Side-chain swaps in a minibinder against PTS sugar transporter subunit IIA

The target was PTS sugar transporter subunit IIA from Lachnospiraceae, possibly a single domain of it.

Target sequence: MLKDILAGRIQIADKAENWKKAIAMVIEPMQKDGVVEGRYLQAIYENVAVNGDYFIIMPEFAMPHTRPEYGALKNGLSLLKLREPVTFSSGQKVSYLIGIAATDSDAHVDTLAELVDVLMDEEVLEKLKNADSVEELQEVFA

Starting minibinder sequence: NEAAERLFEALERYVEKDADKKDPRYRELLLKAVEIFVEVMEEPDSSSNQDLIDAVYEKVSDFLEDVEDKDVKKAIRTAYIIFRSLIFLI

In silico complex, binder last:
């Protein structure tokens, strides 16, 4: 289920220059695959300006997203692991970014519930911490 | 109003999927947490999504202090995270 929605959009990097770059890095694969329009990223930045770091909803995890009418064309996920955490404007440190695009609220809820339920599993979190390659990250969600 | 209704339906569906695994009182506790989310959203004084999130967090945190089952606590925290994510989509 999550594997299919991710569709291989999994990245690992040593660091991101800043939090804006980190968001851009995780959204880019979905833009490349036609899951989101180019304006989706700018809409996320604008939402942050109004609402702050609204998408840091679990320790170390940011889930950048915005409303479908701002450029979500398909349902999709994208994962970026940073070996060195990036610090957001709130001072919160993030090692995992998961970009979310949804065209339908019901599908979004189902995907988010499955994603969060998996991420609340301590065994899964340990595997994420120990993963040092895209292939190992892919196996966490298989 | 319609946004709150859609959010309640989505969270209720999550609770139904999760509650089948465990104790019948598990479902009751999750639904009480969802009612807190909806009640805060219907407050006429709420002026921003962050104010709503802060208010829900405080009420859910107080509620969680009375819950001893760690699996129930985890499920309630998950429902809260879904609420936080959805409020900016609806």
């Amino acid at each position: 289920m999550l594997k299919d929605i991710l569709a291989g959009r999994i990245q690992i990097a040593d660091k991101a220059e800043n939090w804006k770059k980190a968001i851009a890095m995780v959204i880019e694969p979905m833009q490349k695959d036609g899951v989101v329009e180019g304006r989706y990223l700018q809409a996320i930045y604008e939402n942050v300006a109004v609402n702050g770091d609204y998408f840091i909803i679990m320790p170390e995890f940011a889930m950048p997203h915005t409303r479908p009418e701002y450029g979500a064309l398909k349902n999709g996920l994208s994962l970026l692991k940073l070996r060195e955490p990036v610090t957001f404007s709130s001072g919160q440190k993030v090692s995992y970014l998961i970009g979310i695009a949804a065209t339908d609220s019901d599908a979004h809820v189902d995907t988010l519930a499955e994603l969060v339920d998996v991420l609340m599993d301590e065994e899964v979190l340990e595997k994420l911490k120990n993963a040092d390659s895209v292939e190992e990250l892919q196996e966490v969600f298989a | 109003n319609e946004a709150a209704e859609r959010l309640f339906e989505a969270l209720e569906r999550y609770v139904e999927k999760d509650a089948d695994k465990k104790d019948p009182r598990y479902r009751e506790l999750l639904l009480k947490a969802v009612e807190i989310f909806v009640e805060v959203m219907e407050e006429p004084d709420s002026s921003s999504n962050q104010d709503l999130i802060d208010a829900v967090y405080e009420k859910v945190s107080d509620f969680l202090e009375d819950v001893e089952d760690k699996d129930v606590k985890k499920a309630i925290r998950t429902a809260y995270i879904i609420f936080r994510s959805l409020i900016f989509l609806i």

All structures and changes in binding described here came from prediction, and none was measured.

The first design, Ile82Thr, was computed to be unfavorable relative to the starting sequence. Ile82, on the binder's fourth helix, had packed against target Ala113, and with threonine the complex could not be modelled reliably. A smaller side chain bearing a hydroxyl probably suited this nonpolar spot less well. The starting sequence remained the parent sequence, the best so far and the basis for the next swap.

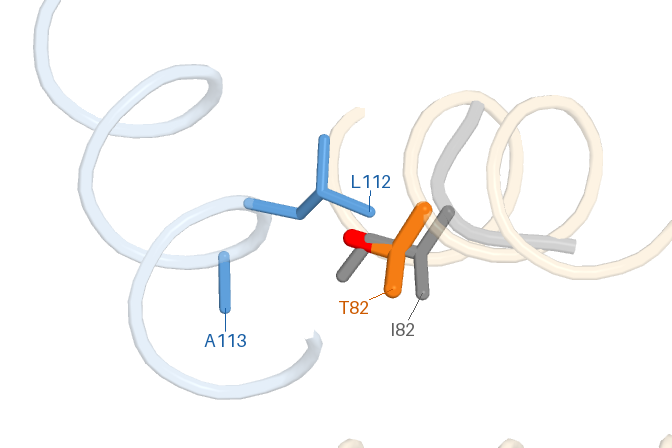
Ile82Thr near target Leu112 and Ala113, with the old side chain in gray, the new one in orange and target residues in blue. Each close-up shows one of several predicted models, with close polar atoms joined by dashes; the text follows the consensus of the predictions, so the two can differ.

Phe88Asp, further along the same helix, was also computed to be unfavorable. The phenyl ring had rested against target Asn51 and Tyr54, whereas the aspartate design had no dependable placement. A short, charged side chain presumably could not replace the broad surface of the ring.

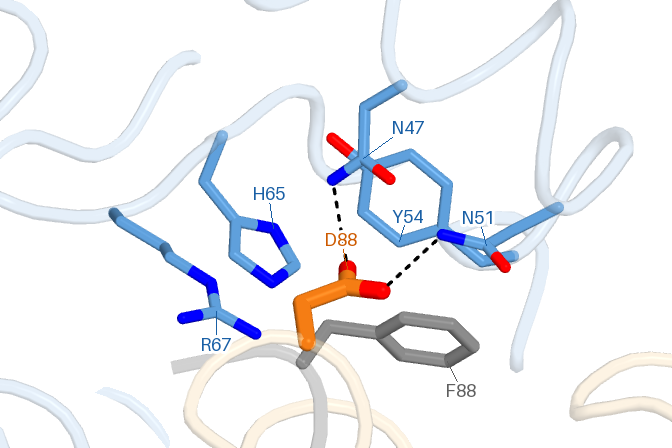
Phe88Asp with target Asn47, Asn51, Tyr54, His65 and Arg67.

For Arg6Met + Lys74Glu + Leu86His, the computed effect was unfavorable. In the parent sequence, Arg6 on the first helix hydrogen-bonded to target Ser105, while Lys74 and Leu86 on the fourth packed against target Met120 and Val109, respectively. The new binding arrangement was uncertain. Lost hydrogen bonding, a reversed charge and a more polar group beside the valine could each have contributed.

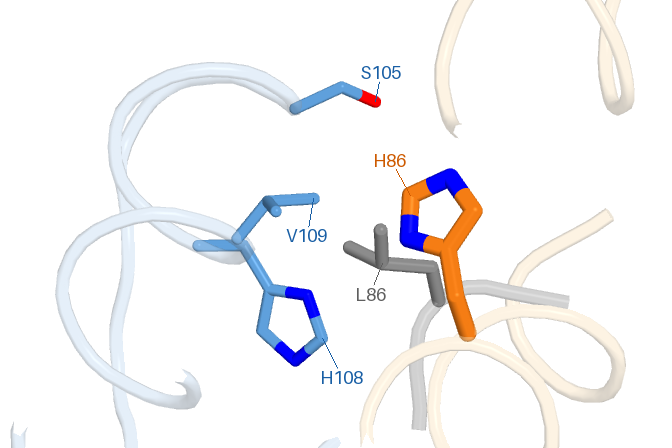
Leu86His with target Ser105, His108 and Val109.

The design Tyr14Trp + Arg84Met + Phe88Tyr was computed to be unfavorable as well. Binder Tyr14 had lain against target Ala113, Arg84 had packed on target Ile57 and hydrogen-bonded to the backbone of target Tyr54, and Phe88 had met target Asn51 and Tyr54. Methionine could not supply that hydrogen bond, and both aromatic swaps added bulk, but no trustworthy model emerged to distinguish these effects.

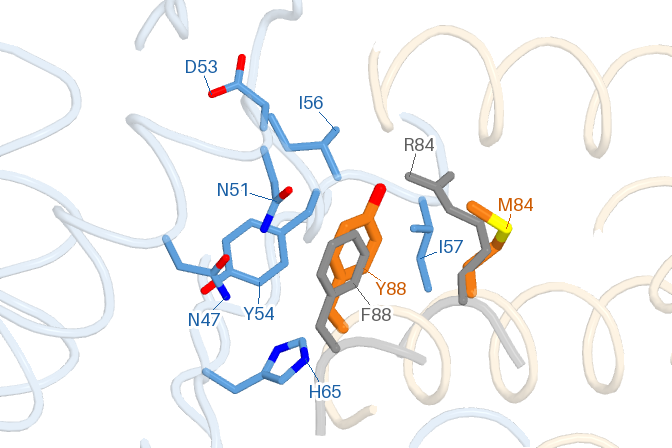
Phe88Tyr and Arg84Met amid target Asn51, Tyr54, Ile56, Ile57 and His65.

Combining Arg84Tyr + Leu89Lys + Ile90Phe gave an unfavorable computed result. Besides replacing Arg84, this put a charge at binder position 89, where leucine had packed against target His65, Thr66, Arg67 and His108. The terminal Ile90 had only grazed target Arg67. Lysine so near an arginine may have been repelled, although the binder's position was unresolved and no swap was isolated.

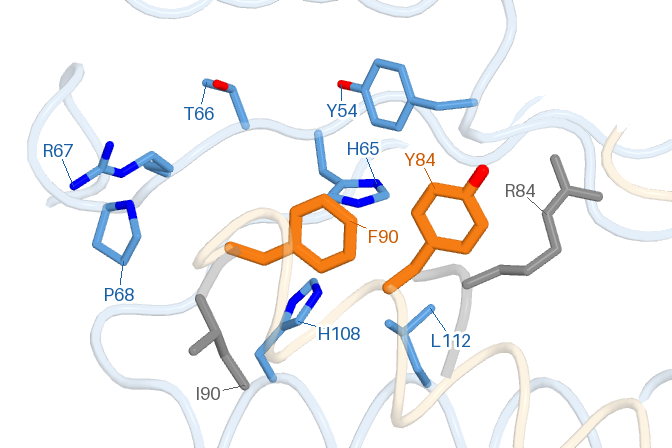
Arg84Tyr and Ile90Phe with target Tyr54, His65, Thr66, Arg67 and Pro68.

Ala10Ser + Gln50Asn was computed to be favorable and became the parent sequence. On the binder's first helix, Ala10 had packed against target Val109, whereas serine only brushed target Ser105, Asp106 and Val109. On the third helix, Gln50 had scarcely reached target Asn51, but the shorter asparagine hydrogen-bonded to its backbone. Binder Arg84 meanwhile lost its bond to the backbone of target Tyr54. The new hydrogen bond was a plausible source of the gain, though neither swap was tested alone.

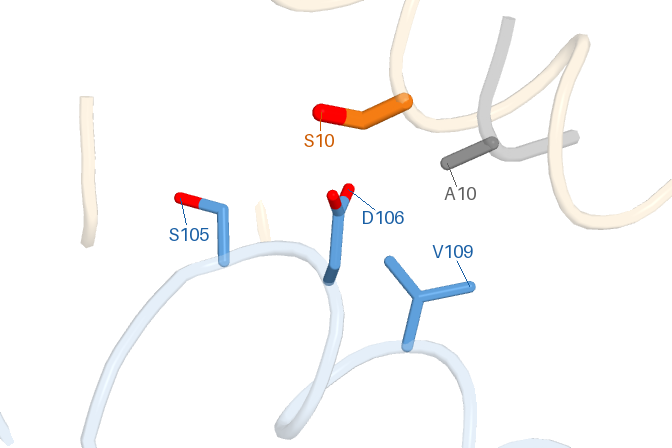
Ala10Ser beside target Ser105, Asp106 and Val109.

The swaps Asn50Phe + Arg77Tyr + Phe88Glu were computed to be strongly unfavorable. They removed the side chain that had just bonded to target Asn51, replaced an arginine that packed on target Met120, and exchanged the ring beside target Tyr54 for a carboxylate. No clear binding mode was found. The result agreed with the earlier cost of an acid at binder position 88, without establishing it as the cause.

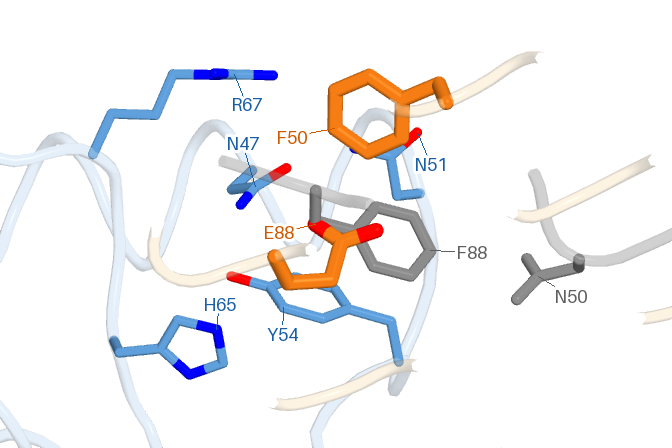
Phe88Glu and Asn50Phe near target Asn47, Asn51, Tyr54, His65 and Arg67.

Asn49Arg, on the binder's third helix, had an unfavorable computed effect. Neither side chain made a persistent contact with the target, so the contacts did not explain the loss.

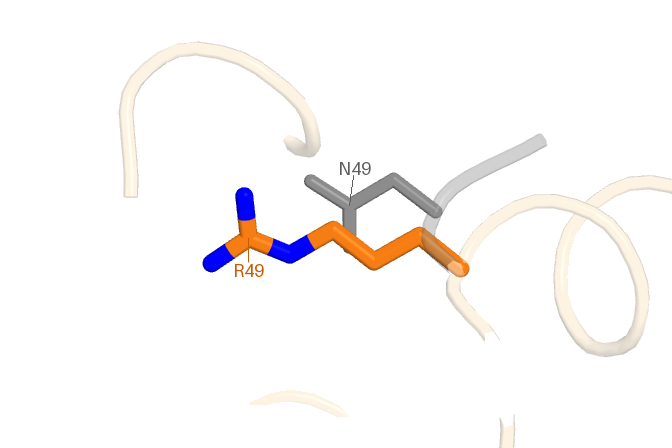
Asn49Arg, with no target residue close enough to be drawn.

With Tyr14Ile + Ser85His, the change was again computed to be unfavorable. Binder Tyr14 had packed on target Ala113, and Ser85, on the fourth helix, hydrogen-bonded to target His65 and His108 in the parent sequence. The altered binder could not be placed with confidence. An imidazole may have fitted poorly beside the two target histidines, or the loss of the tyrosine ring may have mattered.

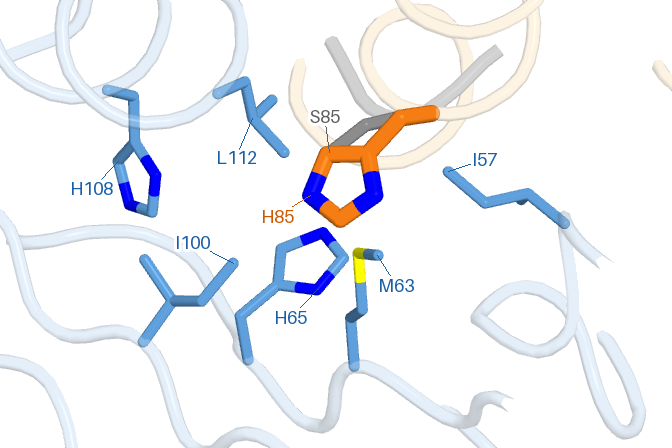
Ser85His with target Ile57, Met63, His65, Ile100, His108 and Leu112.

Leu89Glu alone was computed to be strongly unfavorable. The leucine had packed against target His65, Thr66 and His108, with its backbone hydrogen-bonded to target Arg67, and the glutamate design yielded no reliable complex. Although an acid might seem a good partner for arginine and histidine, this site appeared to need nonpolar packing more, consistent with the earlier design containing lysine here.

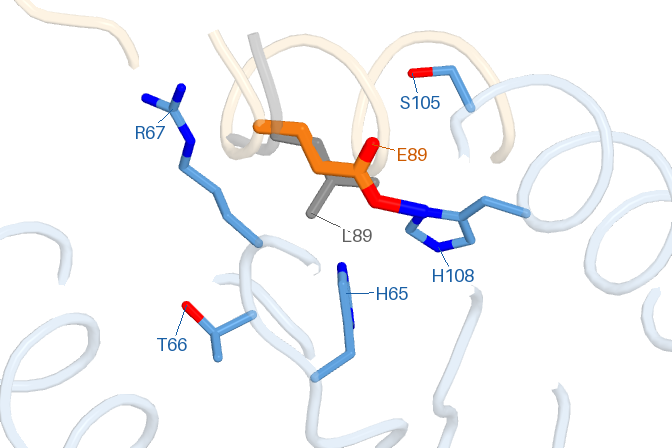
Leu89Glu with target His65, Thr66, Arg67, Ser105 and His108.

Ser85Ile was computed to be strongly favorable and was carried forward. In place of serine's hydrogen bonds to target His65 and His108, isoleucine packed against target His65, Ile100 and Leu112 and bonded to His65 through its backbone. Binder Lys17 also gained packing on target Asp110, and binder Leu86 on target Leu112. Lost in exchange were the salt bridge from binder Lys74 to target Asp117, the packing of binder Ile82 on target Val109, and a bond from binder Arg84 to the backbone of target Ile56. The likely explanation was a largely hydrophobic pocket that serine had left underfilled and that a branched aliphatic group suited better than a polar ring.

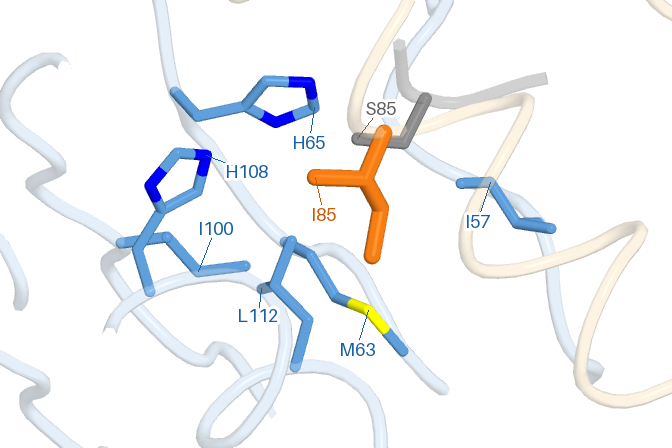
Ser85Ile with target Ile57, Met63, His65, Ile100, His108 and Leu112.

Lys74Arg was computed to be essentially neutral and was not retained. Arginine kept the packing on target Met120 and added hydrogen bonds to the backbone of target Asp117 and Met120, while binder Arg13 lost its salt bridge to target Asp110. The gains and the loss may have offset each other.

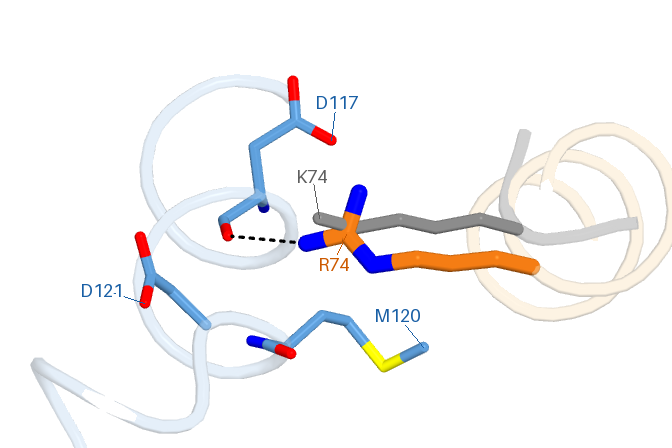
Lys74Arg beside target Asp117, Met120 and Asp121.

The computed effect of Arg84Gln was unfavorable. Both side chains packed against target Ile57, and the design even gained a salt bridge from binder Arg13 to target Asp106 and packing of binder Ile85 on target Ile57. These contacts did not account for the outcome. Arginine's length or positive charge may have helped against this acidic target.

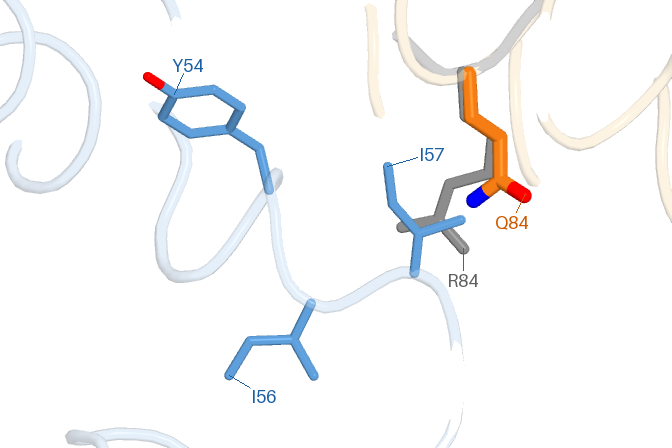
Arg84Gln with target Tyr54, Ile56 and Ile57.

Arg13Tyr + Arg84Gln + Leu89Phe was computed to be strongly unfavorable. Binder Arg13 had packed on target Asp106 and formed a salt bridge with target Asp110, which tyrosine hardly reached. Gln84 stayed against target Ile57, and Phe89 kept the leucine's contacts with target His65 and Ala102 while adding Pro68. Binder Asn50 and Ile85 gained packing on target Asn51 and Ile57, respectively. Because the loss exceeded that of Arg84Gln alone, the other swaps probably added to it, through the missing salt bridge, the larger ring or both.

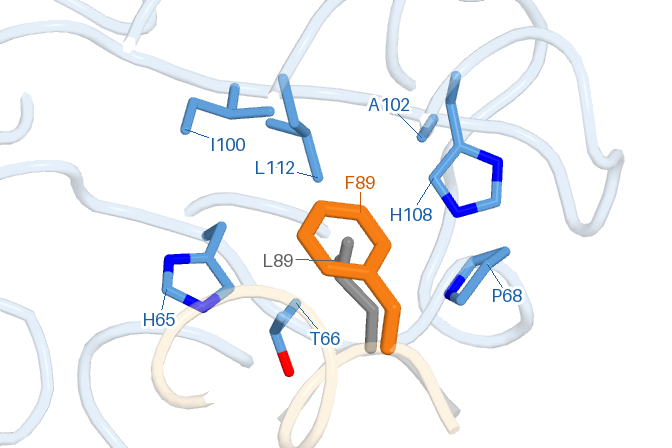
Leu89Phe with target His65, Thr66, Pro68, Ala102 and His108.

For Arg6Leu + Ile82Trp + Phe88Ile, the computed change was also strongly unfavorable, and the binder shifted on the target. Leu6 lost the arginine's salt bridge to target Asp104. Trp82 still packed on target Leu112 and Ala113 and now reached Val116. Ile88 left target Asn51, lying against Tyr54, Phe55 and His65 and bonding to His65 through its backbone. Binder Arg13 moved from target Asp106 to Val109, and binder Tyr14 gained contacts with target Val116 and Asp117, but binder Lys74 and Thr78 came away from target Met120 and Val116. The bulky tryptophan may have displaced the helix, although the three swaps could not be separated.

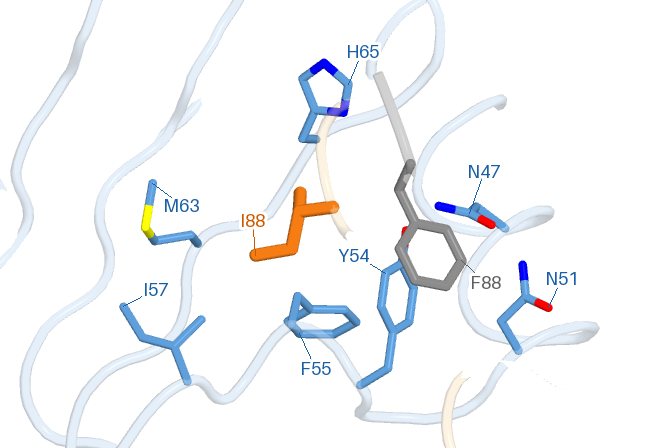
Phe88Ile with target Asn51, Tyr54, Phe55, Ile57 and His65.

Tyr26Arg, on the binder's second helix, was computed to be favorable and entered the parent sequence. Neither residue was in steady contact with the target, so the interface offered no explanation. An effect on the binder's fold or overall charge was possible, but the earlier Asn49Arg result showed that added positive charge did not always help.

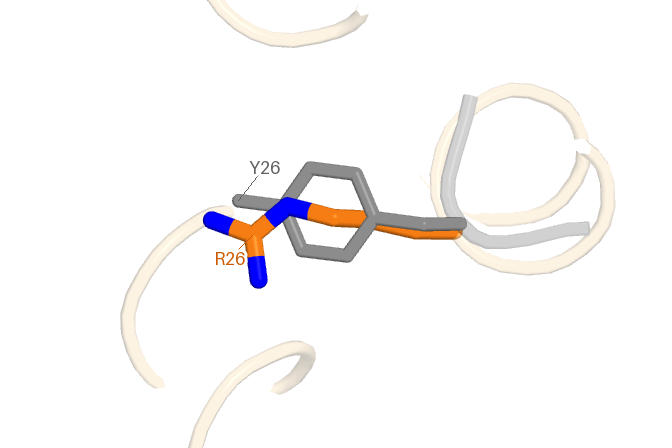
Tyr26Arg, with no target residue near enough to be shown.

Together, Ala3Arg + Lys74Arg + Thr78Ile were computed to be favorable, and all were kept. Binder position 3 had no lasting target contact before or after. Arg74 retained the packing on target Met120 and formed a salt bridge and a hydrogen bond with target Asp117, the latter to its backbone. Where Thr78 had packed only on target Val116, isoleucine also covered Asp117 and Met120. Since Lys74Arg alone had been neutral in an earlier parent sequence, the broader nonpolar packing at position 78 was an attractive explanation, but it was not isolated.

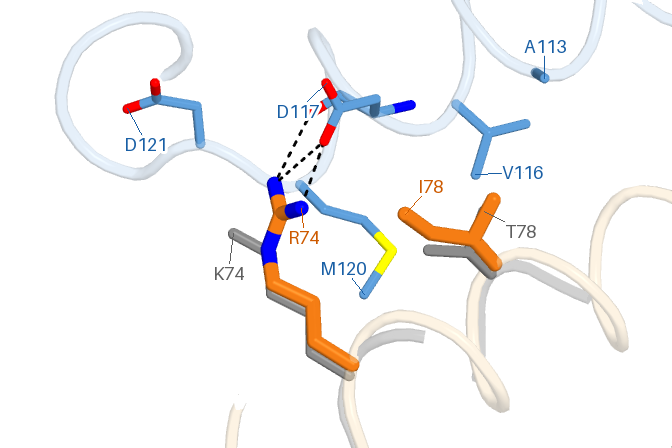
Thr78Ile and Lys74Arg along target Ala113, Val116, Asp117, Met120 and Asp121.

Ile53Val + Ile82Leu made no appreciable computed difference, and the parent sequence stood. Position 53, on the binder's third helix, stayed clear of the target. Leu82 packed on target Leu112 and Ala113 as isoleucine had, although binder Ile85 and Leu86 lost their packing on target Leu112. Position 82 thus appeared to tolerate another aliphatic side chain of the same size.

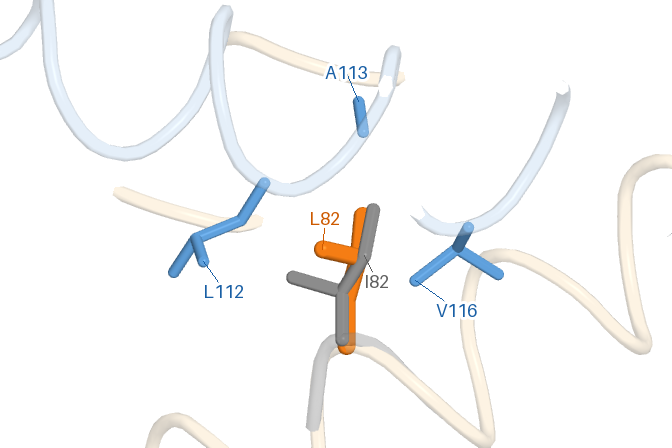
Ile82Leu with target Leu112, Ala113 and Val116.

The best design overall carried Ala3Arg + Ala10Ser + Tyr26Arg + Gln50Asn + Lys74Arg + Thr78Ile + Ser85Ile. It was computed to be far more favorable than the starting sequence, and its interface was predicted with confidence.

Best sequence: NERAERLFESLERYVEKDADKKDPRRRELLLKAVEIFVEVMEEPDSSSNNDLIDAVYEKVSDFLEDVEDKDVKRAIRIAYIIFRILIFLI

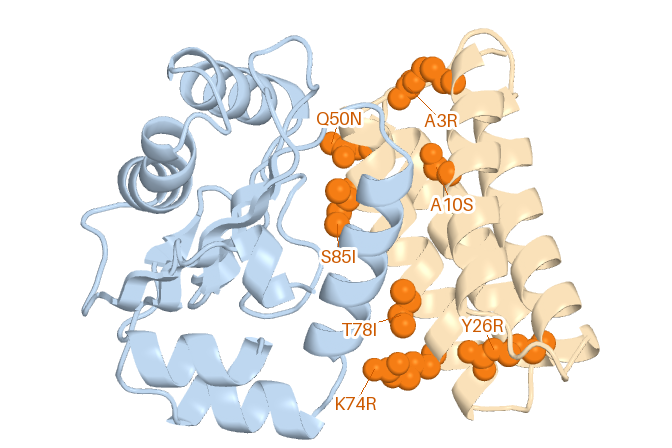
The whole final complex, with the target in pale blue, the binder in pale orange and side chains that differ from the start as orange spheres.

The predictions favored a hydrophobic face on the binder's fourth helix. Its clearest preference was for isoleucine at position 85, against target His65, Ile100 and Leu112. Binder Ile78, Ile81, Ile82 and Leu86 extended this face over target Ile57, Met58, Leu112, Ala113, Val116 and Met120, with leucine an apparently acceptable alternative at 82. At the helix end, the predictions favored keeping binder Phe88 against target Asn51 and Tyr54, and binder Leu89 against target His65, Ala102 and His108.

Around this core, the best model paired basic binder residues with target acids: Arg6 with Asp104, Arg13 and Lys17 with Asp110, and Arg74 with Asp117. Binder Tyr14 covered target Ala113, binder Asn50 bonded to the backbone of target Asn51, and arginine was preferred to glutamine at binder position 84. The predictions argued against acids at binder positions 88 and 89, threonine at 82 and arginine at 49. Less certainly, because these swaps came only in combination, they also disfavored tryptophan at 82, histidine at 85 or 86, and removing the arginines at 6 and 13.